User: The target is the HTH LytTR-type domain of MW2284, an uncharacterized HTH-type transcriptional regulator from Staphylococcus aureus.

Target sequence: LVGYIDKEIHIINVSDVITFQVINKNVTAITSNQKFKLKLRLYELEKQLPQHFIRISKSEIVNKYYIEKLLLEPNGLIRMYLKDAHYTYSSRRYLKSIKERLSI

Starting antibody Fv: VH: EVQLVESGAEVKKPGSSVKVSCKASGDSFSTLALSWVRQAPGQGLEWMGGINTIYDTTNYAQKFQGRVTITADESTSTAYMELSSLRSEDTAVYYCARNMNSYSNPDVSNPIMIVWGQGTTVTVSS VL: QSALTQPASVSGSLGQSVTISCTGSSSDSGSIGDVSWYQQHPGKAPNLMIYDNERASGVSNRFSGSKSGNTASLTISGLQAEDEADYYCSSGAGNDYLVFGGGTKLTVL

Backbone model:
């Protein structure tokens, strides 16, 4: 996977990616130690990724192997705690798919 | 596991500025969010502001707006808090802290401070 | 701006339970948002104990958080000498992004 830091071109090992997030209109791959811009739209990226990457919102795809803990919120959303003390939320639109993909 | 090491104690004159550093050891600085919190002698904690390096955003408490500047240098894994126009009331211990970070929120708001530096004592005396 | 009100001090005997309250301003929203709790021993940096009613990693199950309406509570059961410390609640606050309560000194005896 090809990513960018300013003008630098980097080859990213997909297994190192914790999450893909849209940041400032750019699809961004986030690892433990760096963030990389991608020149793909999120839906294009979703089609290329291994099965353990789960789309959780319009703006985020998560690597399920980096999910450390899940909490069901009273409002029905899923709070996801990820590697390196980060967390995020599923959107309601994706809940059924997430539950199926995580067998919950 | 991230550890935060702050710069040494400083003695400053009123009207000057101080720049406290906070070096993160361990993994990536560019994916952290950090807060700055101070504590005057015998007083409680005050949140000053923070930086989210994922989104390159900074947020400041209203009390410190205009006097505080928080920056980051990714090449050295170091954050800085500079407080200008120092007064005797700025005598305090200044802590940096790593926030639990939300990928869905770019602002440094409602931080959960999971790792704390040891504190930097700044004394402002005439 | 929104304020968090804590009692200045609480006390309890060894082995007993104590509860420290943290009350938001009722004029802001009618219920308190997500609250975190920090413990601070003299001369030391604060330590996160509770966030959103969850215990932080490594924190004894003697510590628990709860909230109801506009008040969050930290409960410490089975009081031990080392629990003697200052305790601060924190919550999100409009224009300031975070506010701390004034702190509560816990005395064990």
């Amino acid at each position: 996977l090809v990513g960018y830091i300013d003008k630098e071109i980097h080859i990213i090992n997909v297994s190192d990616v914790i999450t893909f997030q849209v940041i400032n209109k750019n699809v961004t791959a986030i690892t433990s130690n760096q963030k990389f811009k991608l020149k793909l739209r999120l839906y294009e990226l979703e089609k290329q990724l291994p099965q353990h990457f789960i789309r959780i919102s319009k703006s985020e795809i998560v690597n399920k192997y980096y999910i450390e803990k899940l909490l069901l919120e009273p409002n029905g959303l899923i709070r996801m705690y990820l590697k390196d003390a980060h967390y995020t939320y599923s959107s309601r639109r994706y809940l059924k798919s997430i539950k199926e993909r995580l067998s919950i | 596991e991230v550890q935060l090491v702050e710069s040494g104690a400083e003695v400053k004159k009123p009207g000057s500025s101080v720049k406290v550093s906070c070096k993160a050891s361990g993994d990536s600085f560019s994916t952290l969010a950090l807060s700055w919190v101070r504590q005057a002698p015998g007083q409680g904690l005050e949140w000053m502001g923070g930086i989210n390096t994922i989104y390159d955003t900074t947020n400041y408490a209203q009390k410190f707006q205009g006097r505080v500047t928080i920056t980051a240098d990714e090449s050295t894994s170091t954050a800085y808090m500079e407080l200008s126009s120092l007064r005797s009331e700025d005598t305090a211990v200044y802590y940096c802290a790593r926030n639990m970070n939300s990928y869905s929120n770019p602002d440094v708001s409602n931080p959960i401070m999971i790792v704390w530096g040891q504190g930097t004592t700044v004394t402002v005396s005439s | 701006q929104s304020a968090l009100t804590q009692p200045a001090s609480v006390s309890g005997s060894l082995g007993q339970s104590v509860t420290i309250s943290c009350t938001g301003s009722s004029s802001d929203s009618g219920s308190i948002g997500d609250v975190s709790w920090y413990q601070q021993h003299p001369g030391k940096a604060p330590n996160l104990m509770i966030y959103d009613n969850e215990r932080a990693s490594g924190v004894s199950n003697r510590f628990s958080g709860s909230k109801s309406g506009n008040t969050a509570s930290l409960t410490i059961s089975g009081l031990q000498a080392e629990d003697e410390a200052d305790y601060y609640c924190s919550s999100g606050a409009g224009n300031d992004y975070l506010v701390f309560g004034g702190g509560t000194k816990l005395t064990v005896l």

Expert: Every structure and binding outcome discussed here comes from computation, not from experimental measurement.

User: Numbering each chain sequentially, what happens with VH p.Thr31Leu, VL p.Ile32Leu and VL p.Tyr97Glu?

Expert: Predicted affinity is essentially unchanged, so the starting design remains the parent, the design that mutations are added to and compared with. Neither antibody is placed reliably on the target, leaving no contacts to compare.

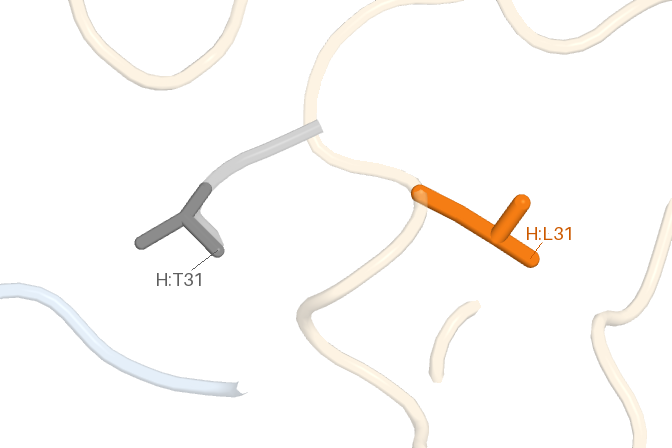
VH p.Thr31Leu, with the old binder laid onto the new pose, shows the old side chain in gray and the new in orange; target residues, blue in close-ups, are too distant to appear. Dashes in these pictures mark polar contacts in a single prediction; the text follows the consensus of the predictions, so the two can differ.

User: What about VH p.Asn101Arg with VH p.Tyr103Leu?

Expert: This variant probably scores below the parent and is dropped. CDR-H3 gains a positive charge and loses an aromatic ring, but without a dependable pose neither can be tied to the result.

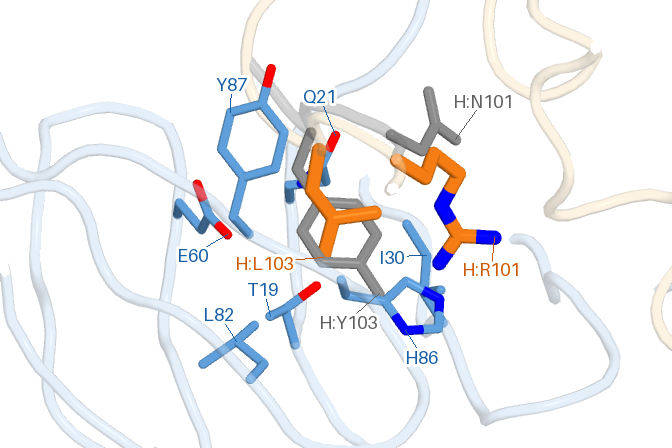
VH p.Tyr103Leu and p.Asn101Arg with target Gln21, His86 and Tyr87.

User: And p.Thr31Asp, p.Leu34Ile and p.Met100Asp, all in VH?

Expert: Predicted affinity falls. The heavy-chain loops gain two carboxylates, one replacing a hydrophobic methionine, though the model cannot say what they face.

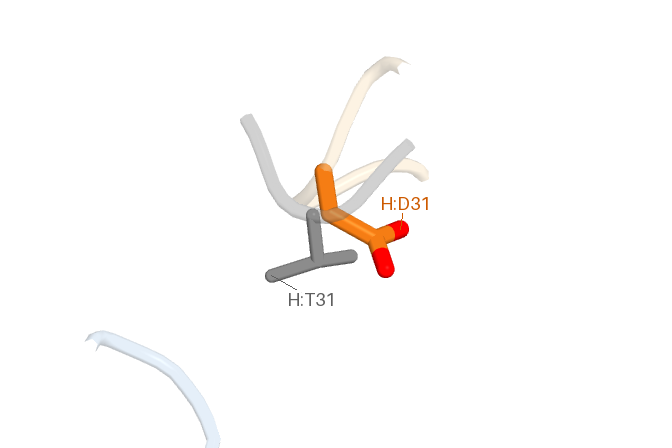
VH p.Thr31Asp, with the old binder laid onto the new pose and no target residue near enough to draw.

User: How does VH p.Thr31Tyr with VH p.Arg98Phe fare?

Expert: It is disfavored by the calculation. Both positions become aromatic and the base of CDR-H3 loses a positive charge. The binding geometry remains unresolved, as does the cause.

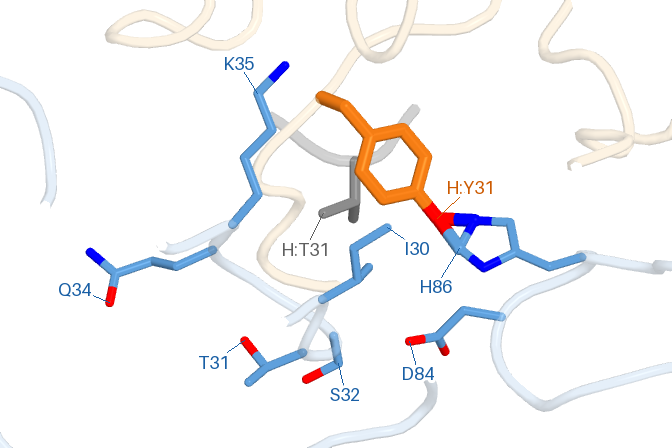
VH p.Thr31Tyr with target Gln34, Lys35, Asp84 and His86.

User: What do VH p.Ser30Tyr, p.Met100Glu and p.Tyr103Trp do together?

Expert: They come out behind in the prediction. Two side chains grow bulkier and VH Met100 again gives way to an acid, with no trustworthy contacts to show which matters.

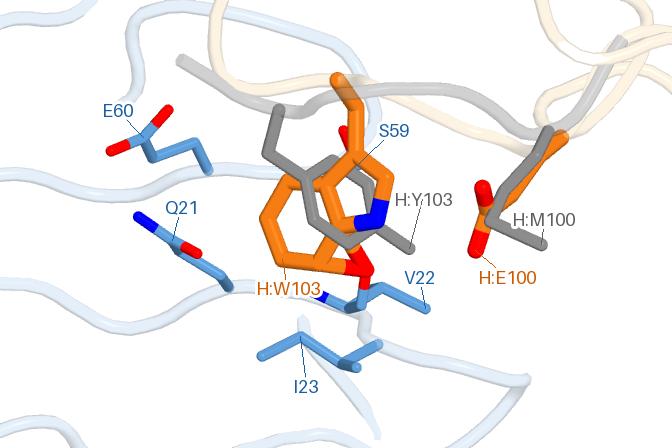
VH p.Tyr103Trp and p.Met100Glu, with the old binder laid onto the new pose, beside target Gln21, Ile23 and Glu60.

User: What about VH p.Ser28Thr, p.Tyr55Leu and p.Ser102Met?

Expert: The variant scores about level with the parent, which stays. One mutation in each heavy-chain CDR still leaves the antibody's placement uncertain.

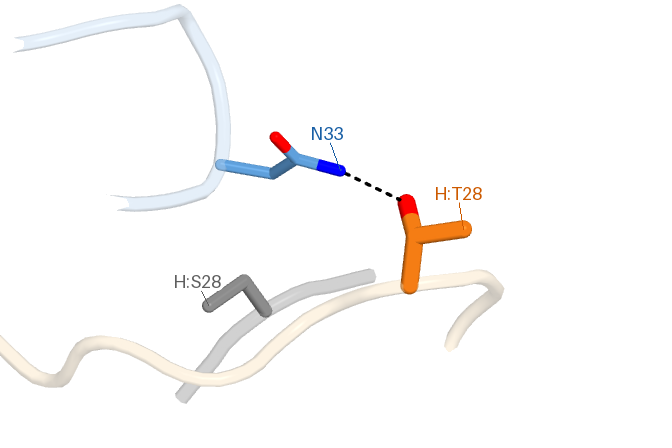
VH p.Ser28Thr, with the old binder laid onto the new pose, beside target Asn33.

User: And VH p.Ser30Thr with VH p.Thr53Tyr?

Expert: The pair is predicted to destabilize the complex. It adds a methyl group in CDR-H1 and a ring in CDR-H2, but no reliable pose explains the decline.

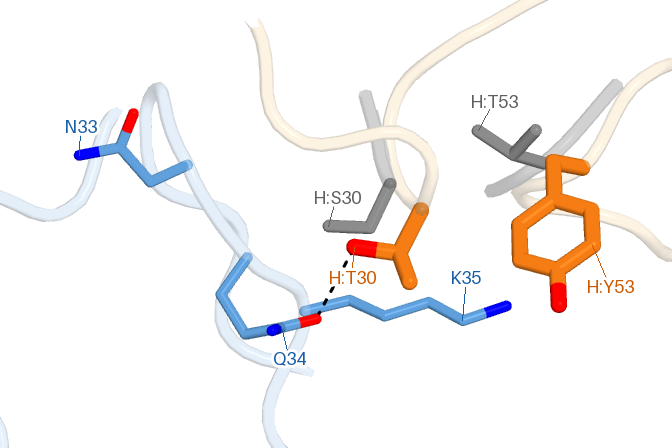
VH p.Ser30Thr and p.Thr53Tyr with target Asn33, Gln34 and Lys35.

User: What follows from VH p.Ser102Val and VH p.Tyr103Asn?

Expert: Predicted affinity holds roughly steady, and the parent is kept. Making one CDR-H3 residue hydrophobic and its neighbor smaller and polar does not settle the pose.

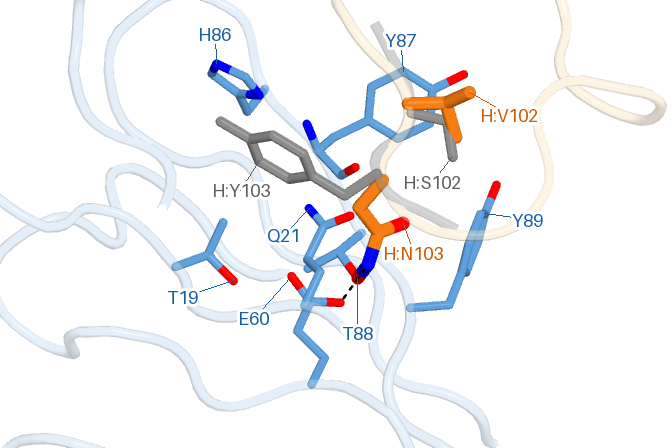
VH p.Tyr103Asn and p.Ser102Val with target Gln21, His86, Tyr87 and Tyr89.

User: How about VH p.Tyr103Leu with VL p.Ile32Leu?

Expert: Predicted affinity rises, and this variant becomes the parent. A credible pose now appears. VH Leu103 packs against target His86, while its backbone hydrogen-bonds to target Gln21 and the backbone of target Tyr87, pairing CDR-H3 with a target strand. VL Leu32 makes no consistent contact.

Leucine may fit beside that strand more easily than tyrosine. Still, neither mutation is tested alone, and each appears in an earlier combination without benefit.

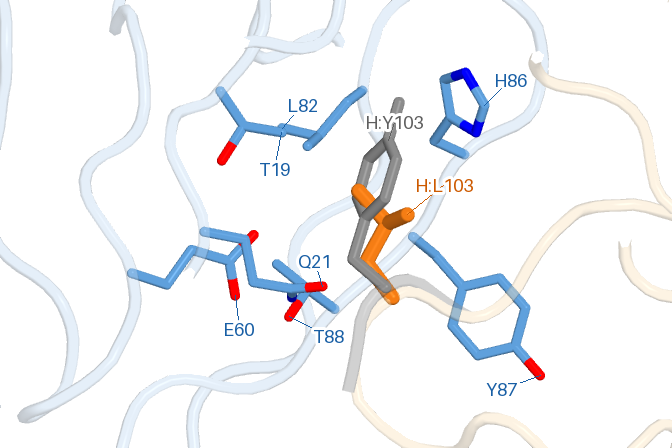
VH p.Tyr103Leu with target Thr19, Gln21, His86 and Tyr87.

User: On that parent, what do VH p.Thr31Asn and VH p.Met100Val do?

Expert: Predicted affinity falls sharply. In the parent, VH Thr31 rests against target Gln34, and VH Met100 against target Tyr81 and Tyr87; the variant has no reliable pose. Short, branched valine may not reach rings that flexible methionine can, although the asparagine could also contribute.

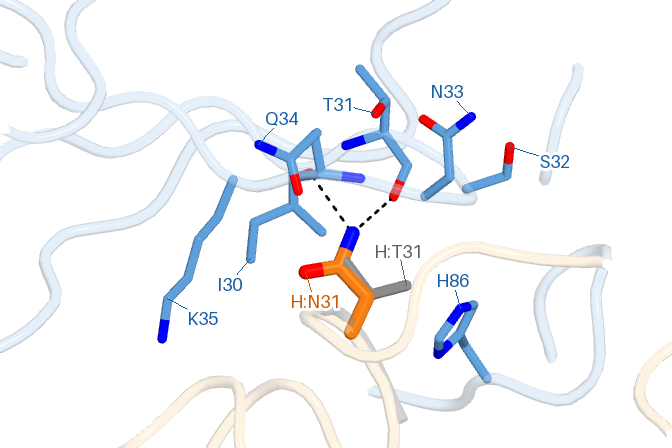
VH p.Thr31Asn with target Asn33, Gln34, Lys35 and His86.

User: And VH p.Ser30Leu with VH p.Ile54Gln?

Expert: This variant scores far below the parent. Before mutation, VH Ser30 hydrogen-bonds to target Gln34, and the VH Ile54 backbone to target Lys35. Afterward, the placement is uncertain. Leucine lacks serine's hydroxyl, a possible cause that cannot be separated from the CDR-H2 mutation.

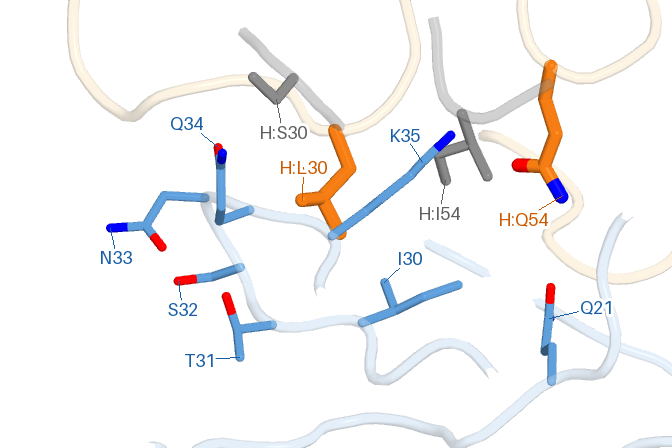
VH p.Ser30Leu and p.Ile54Gln with target Asn33, Gln34 and Lys35.

User: What about VH p.Ser30Trp with VH p.Met100Glu?

Expert: The calculation strongly disfavors them, and the pose is no longer well defined. A large ring replaces the serine bonded to target Gln34, and a carboxylate replaces the methionine lying on target Tyr81 and Tyr87. Crowding or the cost of burying a charge could be responsible.

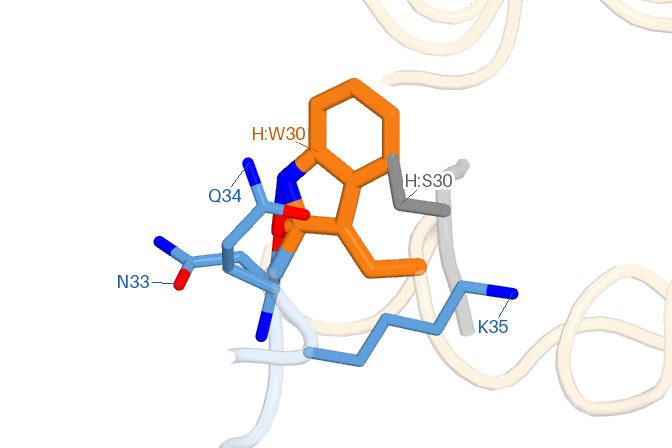
VH p.Ser30Trp with target Asn33, Gln34 and Lys35.

User: How do VH p.Asn101Arg, VH p.Ser102Gly and VL p.Glu54Thr fare?

Expert: They come out behind in the prediction. VH Arg101 keeps the backbone bonds to target Ala85 and Tyr87 and adds hydrogen bonds to target His86 and the Ser32 backbone. However, VH Gly102 only grazes target Tyr87, where serine packs, and VL Thr54 turns a salt bridge with target Lys69 into a hydrogen bond. VH Arg98 also loses its bond to the target Asp84 backbone. These losses may outweigh the gains.

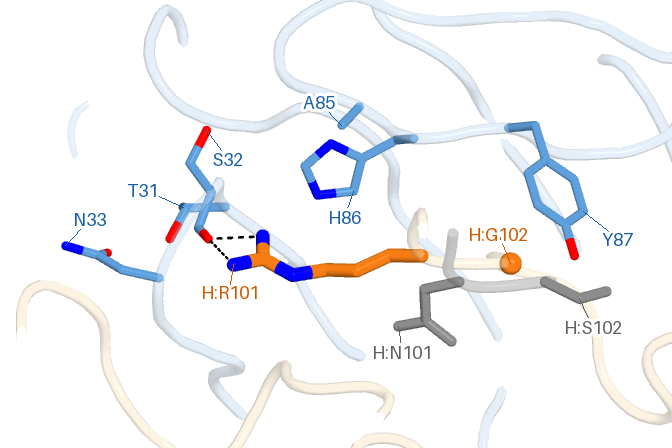
VH p.Asn101Arg and p.Ser102Gly with target Ser32, Ala85, His86 and Tyr87.

User: What happens with VH p.Thr31Asn and VH p.Leu103Tyr?

Expert: They are predicted to destabilize the complex greatly. The parent's contacts, including VH Thr31 with target Gln34 and VH Leu103 with target His86 and Tyr87, give way to an unresolved pose. That fits a preference for leucine over tyrosine, but VH Asn31 is also present in an earlier large loss, so the cause is ambiguous.

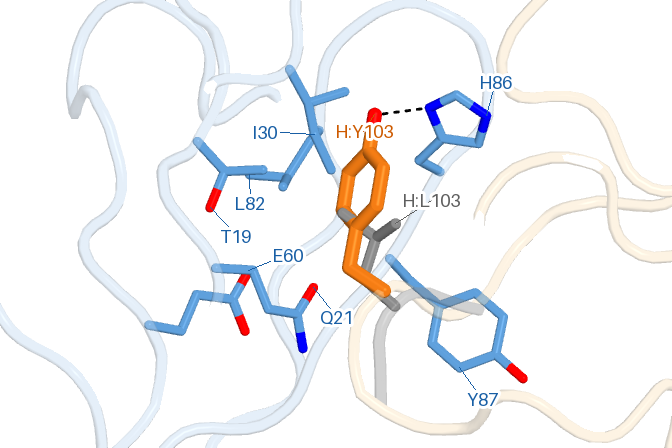
VH p.Leu103Tyr with target Thr19, Gln21, His86 and Tyr87.

User: And VH p.Thr31Leu, VH p.Asn110Ser and VL p.Asp34Leu?

Expert: This variant comes out ahead in the prediction, and all three mutations enter the parent. VH Leu31 packs against target Asn33 as well as Gln34, and nearby VH Ser28 gains contact with that asparagine too. VH Ser110 touches and hydrogen-bonds to target Tyr87, whereas VH Asn110 has no lasting contact. VL Leu34 exchanges a salt bridge to target Arg79 for packing against Arg79 and Tyr87.

Broader packing plausibly repays the loss of that bridge and of the VH Leu103 bond to target Gln21, though no mutation can take sole credit.

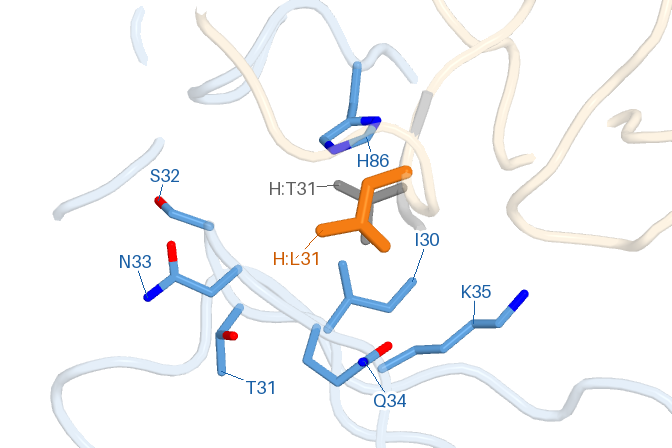
VH p.Thr31Leu with target Asn33, Gln34, Lys35 and His86.

User: What about VH p.Asn101Arg with VL p.Leu34Phe?

Expert: Predicted affinity falls. VH Arg101 reaches the target Ser32 backbone but loses asparagine's hydrogen bond to target His86. VL Phe34 keeps leucine's contacts and adds target Tyr89. Elsewhere, VH Asp56 gains a salt bridge to target Lys35, while VH Ser30 and Arg98 lose their bonds to target Gln34 and Asp84, respectively. The larger side chains may shift the interface, but these mixed contacts give no clear explanation.

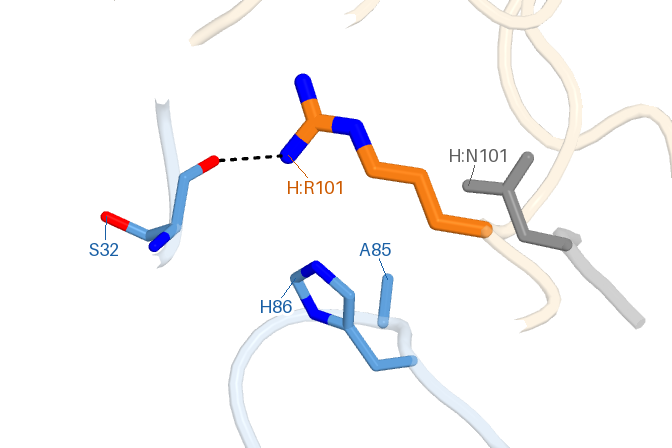
VH p.Asn101Arg with target Ser32, Ala85 and His86.

User: How does VH p.Leu31His with VH p.Ser110Ile do?

Expert: It scores below the parent. VH His31 hydrogen-bonds to the backbone of target Thr31 and Gln34 but gives up packing on target Asn33, which VH Ser28 also releases. VH Ile110 lacks the hydroxyl that bonds to target Tyr87 and scarcely meets the ring. New packing by VH Phe29 apparently does not compensate.

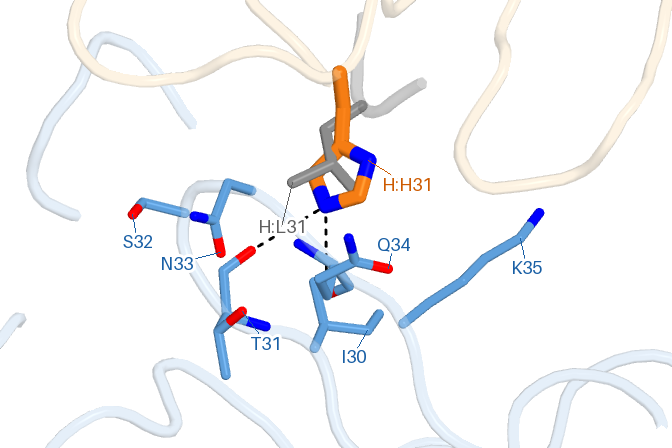
VH p.Leu31His with target Thr31, Asn33 and Gln34.

User: And VH p.Ser104Ile with VL p.Asp52Trp?

Expert: Predicted affinity falls steeply. VH Ile104 extends serine's packing on target Tyr89 to Thr88. VL Trp52 lies against target Arg79 and Tyr87, removing aspartate's close approach to the like-charged target Glu73 but also its salt bridge with Arg79. VH Met100 loses contact with target Tyr81 and Ala85. The missing bridge and disturbed methionine packing may cost more than the added bulk returns.

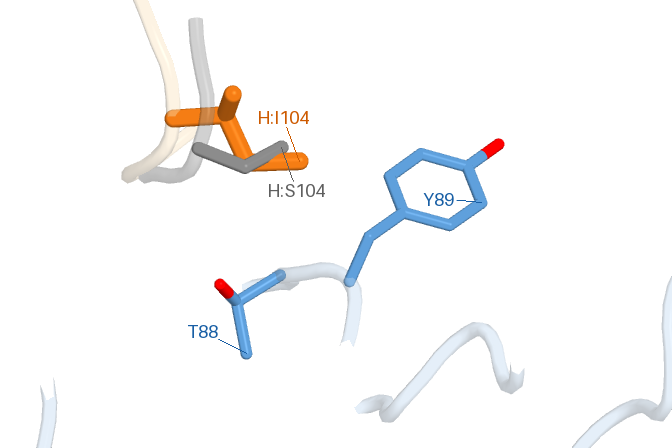
VH p.Ser104Ile with target Thr88 and Tyr89.

User: What do VH p.Asn101Gln and VL p.Glu54Thr do?

Expert: The pair is slightly favored by the calculation and is carried forward. VH Gln101 retains backbone pairing with target Tyr87 but loses the contacts with target Ala85 and His86. VL Thr54 hydrogen-bonds to target Lys69, replacing glutamate's salt bridge and its packing on target Lys69 and Leu71. Target Tyr87 also loses its VH Ser110 hydrogen bond and VL Leu34 packing.

Meanwhile, the backbones of VH Ser30, Leu31 and Tyr55 gain hydrogen bonds to target Lys35, His86 and Asn24, respectively. The small gain may therefore reflect a resettling of neighboring loops.

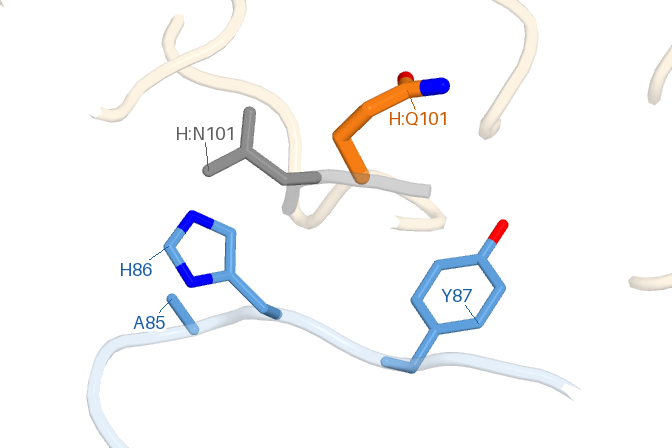
VH p.Asn101Gln with target Ala85, His86 and Tyr87.

User: Which design is best overall?

Expert: That latest variant, which scores far above the start and has a moderately confident predicted interface. It carries VH p.Thr31Leu, p.Asn101Gln, p.Tyr103Leu and p.Asn110Ser, with VL p.Ile32Leu, p.Asp34Leu and p.Glu54Thr.

Final design: VH: EVQLVESGAEVKKPGSSVKVSCKASGDSFSLLALSWVRQAPGQGLEWMGGINTIYDTTNYAQKFQGRVTITADESTSTAYMELSSLRSEDTAVYYCARNMQSLSNPDVSSPIMIVWGQGTTVTVSS VL: QSALTQPASVSGSLGQSVTISCTGSSSDSGSLGLVSWYQQHPGKAPNLMIYDNTRASGVSNRFSGSKSGNTASLTISGLQAEDEADYYCSSGAGNDYLVFGGGTKLTVL

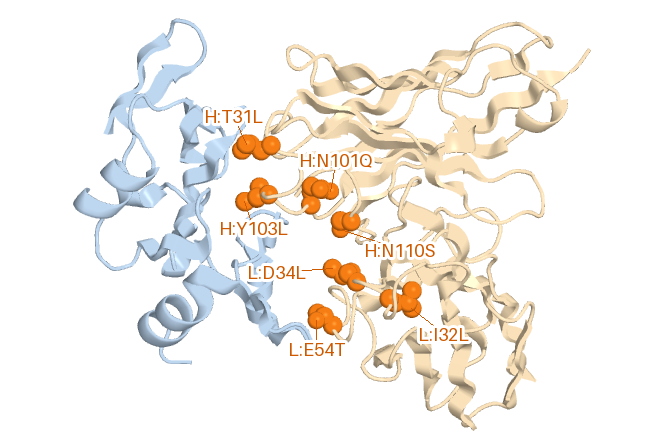
The whole final complex, with the target pale blue, the binder pale orange and side chains that differ from the start as orange spheres.

User: What does this target want from a binder?

Expert: Since the mutations come in groups, preferences at single positions are inferences. The predictions favor a CDR-H3 that pairs its backbone with target Tyr87 through VH positions 101 and 103. Around that pairing, they favor flexible, hydrophobic VH Met100 against target Tyr81 and Tyr87, aliphatic VH Leu103 against target Thr19 and His86, a neutral amide at VH 101, and small serines at VH 102 and 110. VH Arg98 adds a bond to the target Asp84 backbone.

Along target Asn33 to Lys35, they favor small hydrogen-bonding side chains at VH 28 and 30 and leucine at VH 31, supported by backbone bonds from CDR-H2. In VL, acidic Asp52 and aliphatic Leu34 meet target Arg79, Tyr51 rests on target Tyr81, and polar Thr54 bonds to target Lys69.

The combinations they disfavor include those that replace VH Met100 with an acid or valine, enlarge VH Ser30, put asparagine at VH 31 or arginine at VH 101, or trade VL Asp52 for tryptophan. Extra contacts from a larger side chain do not by themselves raise predicted affinity, so each is best judged alongside what the rest of the interface loses.